Interviewer: What is the target?

Designer: A PH domain-containing protein from Lishizhenia, possibly just one domain of it. The binder is a 64-residue minibinder.

Interviewer: The target sequence is: MKWIGKRTSVVDQKDTLSFVIYPEPIGWKKHLIGFWFLLWLAIGAYVTSELFRGYEENQQIVLFIFMAFWMYFAVRVGKTTLYQYFGKELIKINDHELILKKATGSYGKSNRLFLENITKMREVELKDNSFQSIFENSPWVAGTPRIEFEYLGKTYSFGRKLNPSDRRLIYNYITKRITKNVRQANKA

The starting design is: QYYFPDMSDEELDRLYEEAVRKQSARNPDIPESQIRRHILDLLRWAAPDGNPATYLEILREVIQ

Predicted complex (target, then binder):
Amino acid sequence: MKWIGKRTSVVDQKDTLSFVIYPEPIGWKKHLIGFWFLLWLAIGAYVTSELFRGYEENQQIVLFIFMAFWMYFAVRVGKTTLYQYFGKELIKINDHELILKKATGSYGKSNRLFLENITKMREVELKDNSFQSIFENSPWVAGTPRIEFEYLGKTYSFGRKLNPSDRRLIYNYITKRITKNVRQANKA
Amino acid sequence: QYYFPDMSDEELDRLYEEAVRKQSARNPDIPESQIRRHILDLLRWAAPDGNPATYLEILREVIQ
Repeated sequence: MKWIGKRTSVVDQKDTLSFVIYPEPIGWKKHLIGFWFLLWLAIGAYVTSELFRGYEENQQIVLFIFMAFWMYFAVRVGKTTLYQYFGKELIKINDHELILKKATGSYGKSNRLFLENITKMREVELKDNSFQSIFENSPWVAGTPRIEFEYLGKTYSFGRKLNPSDRRLIYNYITKRITKNVRQANKA
Repeated sequence: QYYFPDMSDEELDRLYEEAVRKQSARNPDIPESQIRRHILDLLRWAAPDGNPATYLEILREVIQ
């Protein structure tokens, strides 16, 4: 078992290469964001109950506009909160496939991708001091993936908020193993 | 009818705890609770069928 930074662990076996990537630690701040999310849910429940009080049409329109605003932030902050508590990114490379799973707890869709069809694997950099960089590094968002690749015309990605050194090591590890396994398959 | 009767949960638990100790000693900056979760997630991810032989192989690699 080898560590890449503090968030990523790798086990390199003869038949498989396995990675586990945990969220960037934000310490106690995830508890503050979680508490704020619970309060936001309580506010939504209160406003929903007010919709049944028989307000006038103009007042009902304002309440519905607020509920749309509320839903947007509930979804955004809720996804980040769940990711911080239960999120992980799981990558496994066997002889013929890359299996990518972005999990929340035990739930998540696994994508099984043949190695020979994976192309254009690249690292993604955010420019320092850009507004996008500052927002994406905040504790309020899960962040953008830092490694991308293409599979049959579709873009896949992983490695949310990876720092450049961890990103580079993971990229090199994965691309080396893919190249090795594709070469071995072609020698058959 | 492939059964591994020589495997025991007690031996796996012992190796798991040794793996946690070794990784904690090698990586003092990483909380032990996080190391425990990483090892468990790697075991489940690498061997989803729960094959004890695969678990032993992974745990031995973690310990080395």

Where do they meet?

Designer: Mainly on the target's N-terminal loop and strands, including M1, W3, V20 and Y22, and a strand region around K88 to K101. Every structure and outcome here is computed, with no experiment to confirm it.

Interviewer: What happens with I39D + E57Q?

Designer: This mutant is less likely to bind, by the model, and has no reliable pose. In the starting design, I39 in helix 2 packs against target M1, while E57 in helix 3 only grazes target Q13. A charge beside greasy methionine is the likelier problem, though neither substitution is isolated.

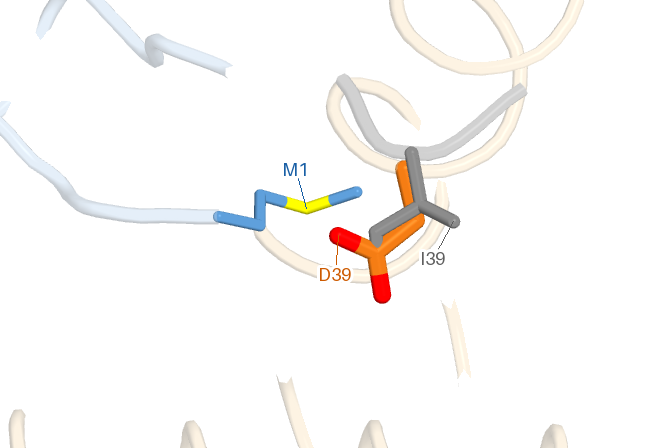
I39D beside target M1, with the old side chain gray, the new one orange and target residues blue. The close-ups each come from a single predicted structure, whose polar contacts are dashed; the text goes by what most predictions agree on, which may be fewer bonds.

Interviewer: And H38F + V62L?

Designer: The modelled interaction gets far weaker, leaving the pose uncertain. Binder H38, in helix 2, lies against target W3, T8, S9, V20 and Y22, hydrogen-bonding to S9 and the R7 backbone. Phenylalanine keeps a ring but cannot make those bonds, a plausible cause. V62, in helix 3, touches target M1.

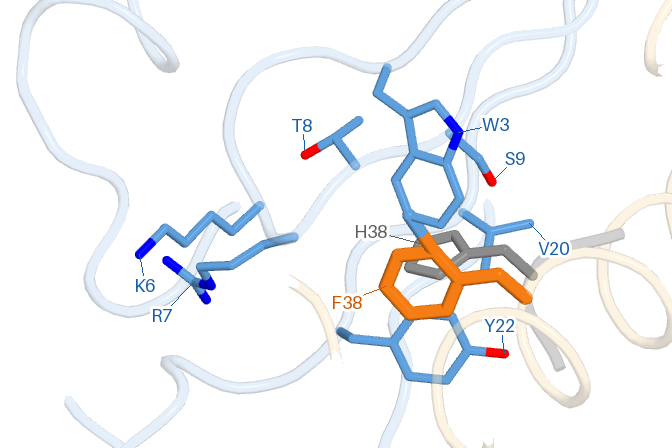
H38F among target W3, R7, T8, S9, V20 and Y22.

Interviewer: What about I30M + I58V?

Designer: The pair is predicted to be neutral. Methionine in the binder's loop covers target W3 and K6 as isoleucine does. The shorter valine in helix 3 eases away from target V11 and Q13, while binder E61 gains contact with V11, perhaps compensating.

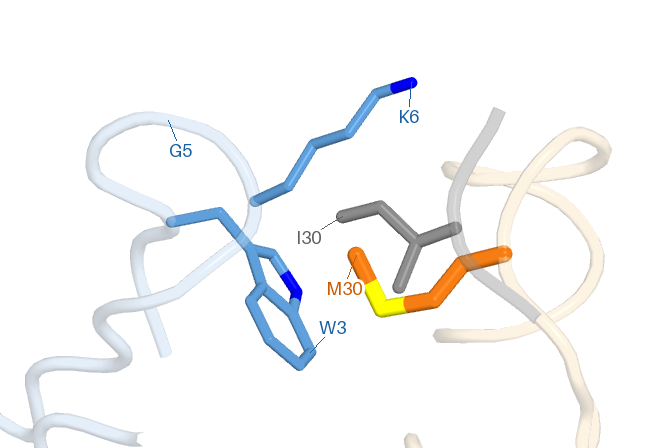
I30M near target W3, G5 and K6.

Interviewer: Does D6G matter?

Designer: Predicted binding is essentially unchanged. Neither aspartate nor glycine in this binder loop makes lasting contact with the target.

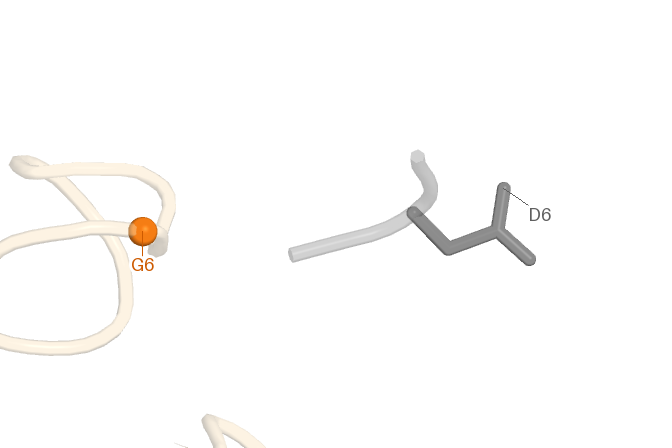
D6G, with the old binder laid onto the new pose and no target residue close enough to draw.

Interviewer: How does R37V + D41I fare?

Designer: It is predicted to impair binding, and the model cannot place it confidently. Both helix 2 residues normally engage target Y22, and D41 also forms a salt bridge with target K88. Isoleucine can supply neither that charge nor D41's hydrogen bond to Y22, although losing R37's packing could also matter.

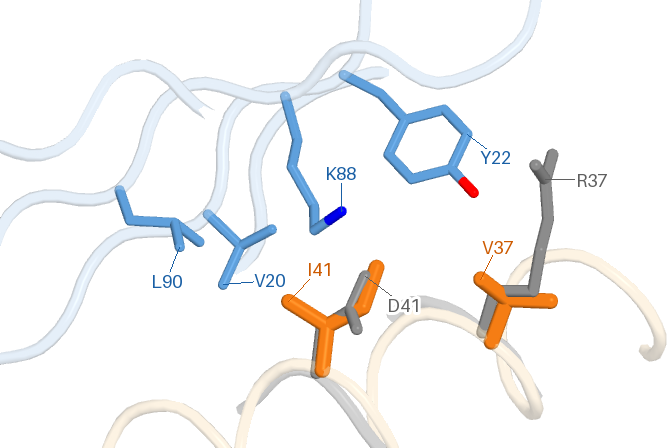
R37V + D41I near target V20, Y22, K88 and L90.

Interviewer: And Q34V + A46H?

Designer: The modelled interaction gets stronger, making this the working design. Both sit in helix 2. A46 hardly reaches the target, whereas histidine packs against V11, Q13, T16 and S18 and hydrogen-bonds to Q13 and S18. V34 gives up a hydrogen bond to the target's K6 backbone. Filling the space at 46 seems the likelier benefit, but the substitutions come together.

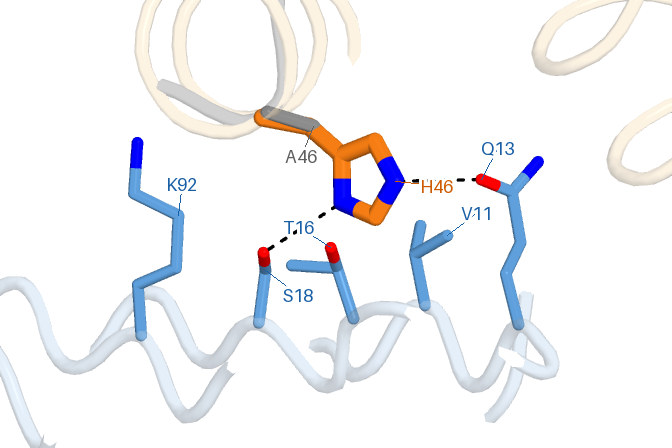
A46H beside target V11, Q13, T16 and S18.

Interviewer: What does H46Q do?

Designer: It makes little predicted difference, so histidine stays. Glutamine retains packing and a hydrogen bond with target S18 but loses the other contacts. A polar side chain reaching S18 may be enough.

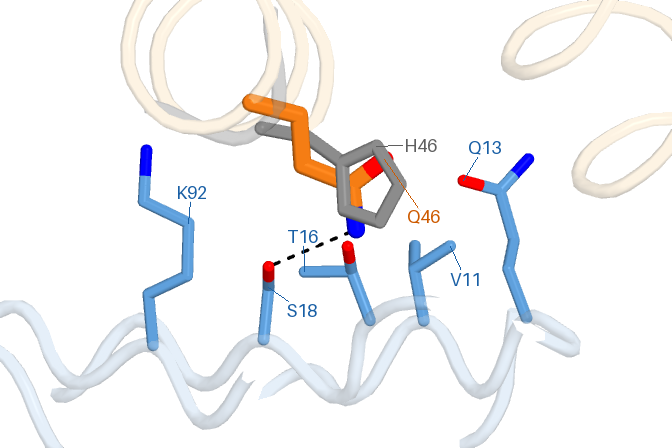
H46Q beside target V11, Q13, T16 and S18.

Interviewer: What about R37H + H38L?

Designer: By the model, this mutant is far less likely to bind, and no dependable pose emerges. Leucine lacks H38's ring and its hydrogen bonds to target S9 and R7, while position 37 loses the arginine lying against target Y22. Either could contribute.

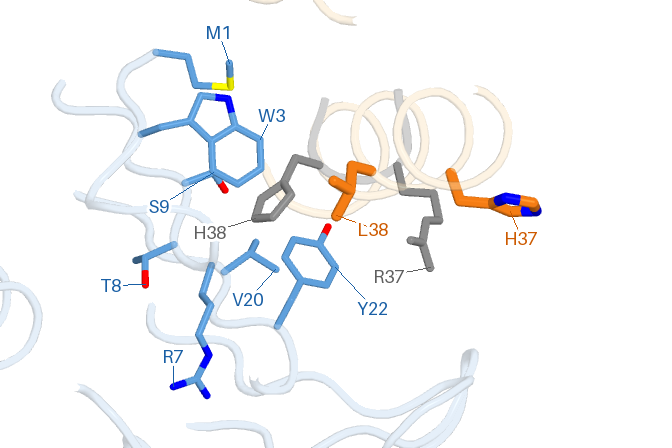
R37H + H38L near target W3, R7, S9, V20 and Y22.

Interviewer: And Q23N?

Designer: The modelled interaction holds steady. Asparagine is shorter, but its amide still hydrogen-bonds from helix 1 to target W3.

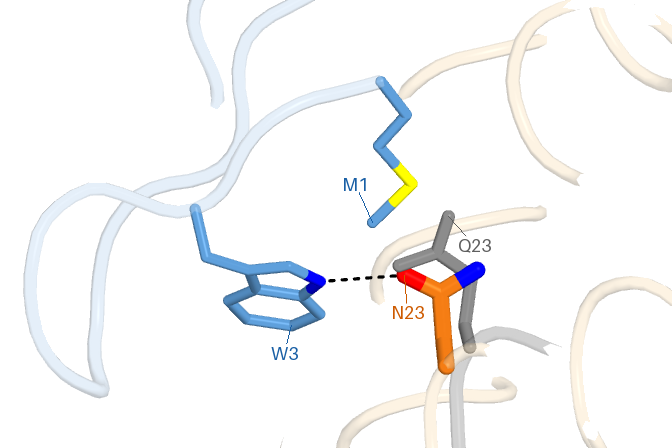
Q23N near target M1 and W3.

Interviewer: How about H38K + H46R?

Designer: That is predicted to be strongly deleterious, with no trustworthy pose. Two compact rings become long, positively charged chains. They may fit poorly or be repelled, since target K6 and R7 lie near position 38 and K92 near 46.

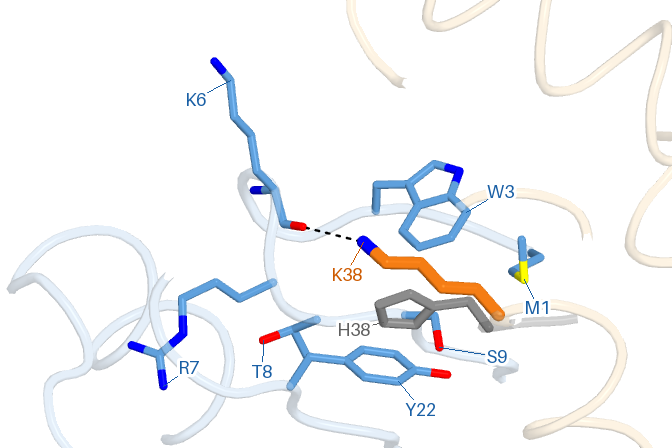
H38K among target W3, K6, R7, S9 and Y22.

Interviewer: What comes of E57K + V62L?

Designer: Predicted binding stays about level. Position 57 only brushes target Q13 with either charge, and leucine still packs on target M1. This suggests H38F drove the earlier loss with H38F + V62L.

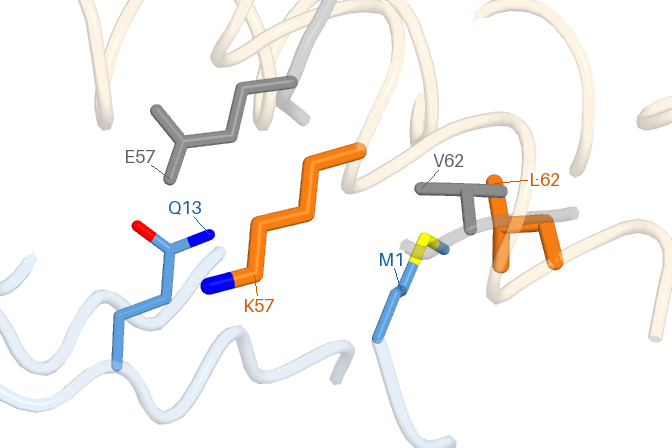
E57K + V62L near target Q13 and M1.

Interviewer: And D13R + N51D?

Designer: This mutant is predicted to improve binding and becomes the working design. Neither position, in helix 1 and a loop respectively, steadily touches the target before or after. Binder H46 even loses its hydrogen bond to target Q13, so the contacts do not explain the gain.

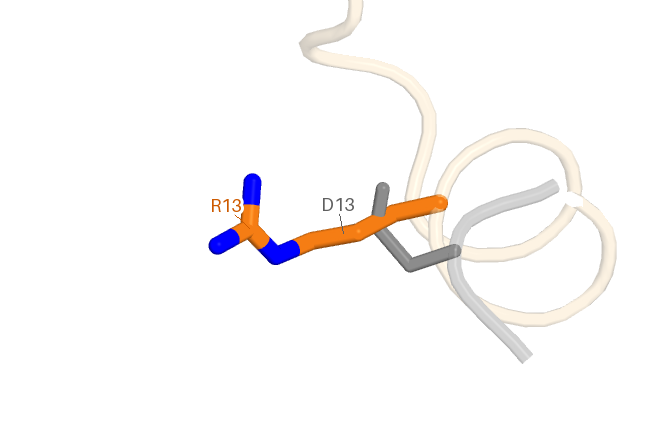
D13R, with no target residue close enough to draw.

Interviewer: What about N27V + V34M?

Designer: The predicted effect is neutral. Valine at loop position 27 keeps the packing on target W3. Methionine at 34 trades W3 for target Y22, while binder R37 loses its backbone hydrogen bond to Y22. These shifts may balance out.

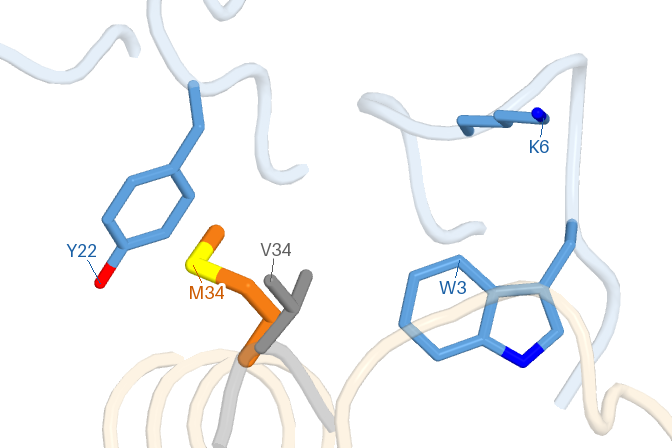
V34M near target W3, K6 and Y22.

Interviewer: Does F4I + R44E change anything?

Designer: Hardly, by the model. Binder loop position 4 stays clear of the target, and E44 in helix 2 just skims target S106, which arginine does not steadily touch.

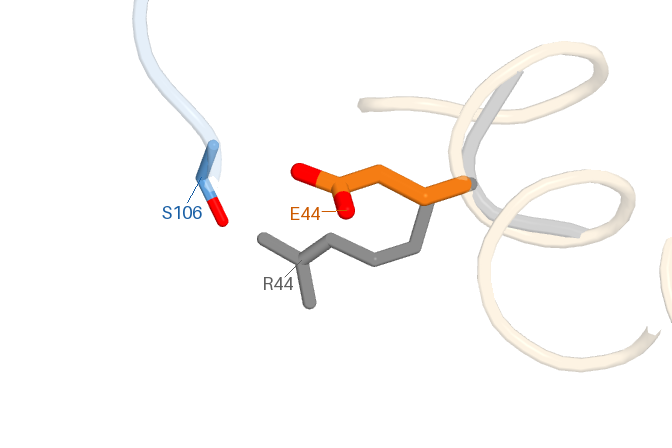
R44E near target S106.

Interviewer: And F4Y + Q23L?

Designer: It is predicted to impair binding severely, and the pose becomes unreliable. Binder Q23 packs on target M1 and hydrogen-bonds to W3. Leucine cannot make that bond, which the tolerated asparagine keeps. That makes Q23L the main suspect, though F4Y, away from the interface, might disturb the binder's fold.

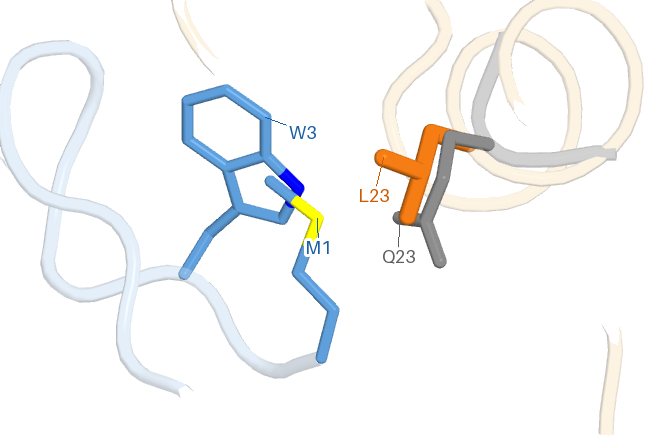
Q23L near target M1 and W3, with the mutant laid onto the earlier design's pose.

Interviewer: What does V62I do?

Designer: It leaves the modelled interaction about as strong. Isoleucine packs on target M1 like valine and leucine, and small contact gains at binder L42 and H46 bring no clear benefit.

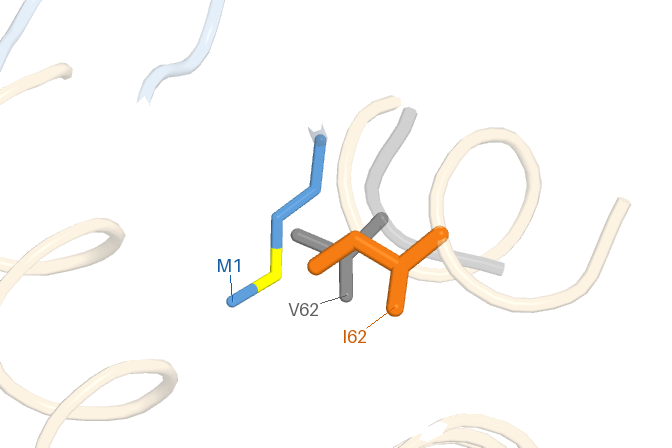
V62I beside target M1.

Interviewer: How does I30Y fare?

Designer: It is more likely to bind, by the model, and is carried forward. Isoleucine rests on target W3, whereas tyrosine lies against K6, R7 and P25 and hydrogen-bonds to the P23 backbone. Binder N27 also shifts from W3 to bond with the K6 backbone. A broad ring with a polar tip seems to bridge these target loop segments, a reach methionine does not show.

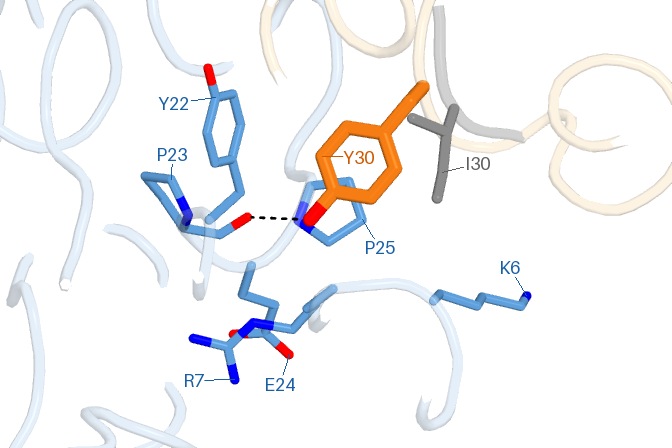
I30Y near target K6, R7, P23 and P25, with the old binder laid onto the new pose.

Interviewer: And L42M?

Designer: It is predicted to be neutral. In helix 2, methionine keeps leucine's contacts with target M1, V11 and V20 and adds S9, V10, S18 and F19. However, binder R37 lets go of Y22 and W45 of V20, possibly cancelling any gain.

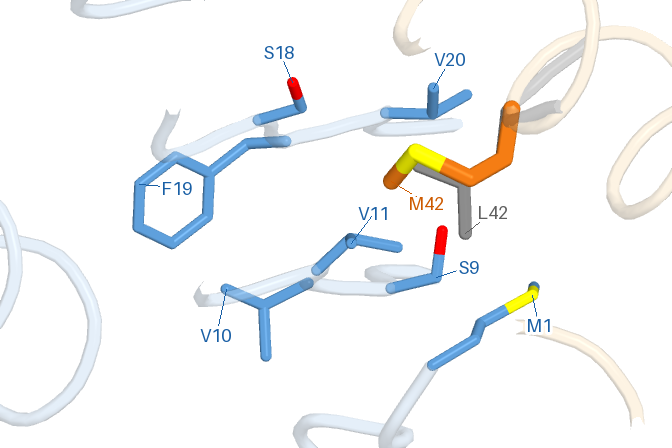
L42M among target M1, S9, V11, S18 and V20.

Interviewer: Which design is best overall?

Designer: The one carrying D13R + I30Y + Q34V + A46H + N51D. It is far more likely to bind than the start, by the model, and its predicted interface is confident.

Its sequence is: QYYFPDMSDEELRRLYEEAVRKQSARNPDYPESVIRRHILDLLRWHAPDGDPATYLEILREVIQ

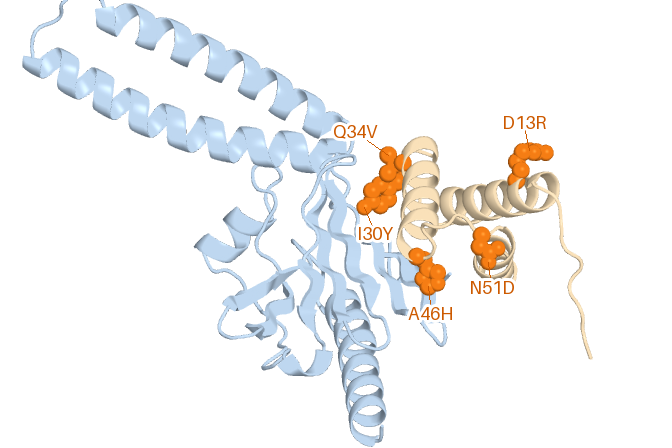
The final complex, with the target pale blue, the binder pale orange and side chains that differ from the start as orange spheres.

Interviewer: So what does this target want from a binder?

Designer: The predictions favor a helix 2 that mixes hydrophobic packing with well-placed polar groups. That means histidine at 38 bonding to target S9, aspartate at 41 pairing with K88 and Y22, arginine at 37 against Y22, and histidine or glutamine at 46 reaching S18. Binder W45 packs among target L90, I91, K92, I99 and K101, though it is never varied. Hydrophobic side chains at binder positions 39, 42, 58 and 62 cover the patch around target M1 and V11. Outside that group, the predictions favor tyrosine at 30 for the target's loops and an amide at 23 for W3.

They argue against replacing H38, putting a charge at 39, or making 23 or 41 hydrophobic, although each warning comes from paired substitutions. Extra contacts alone do not guarantee stronger predicted binding.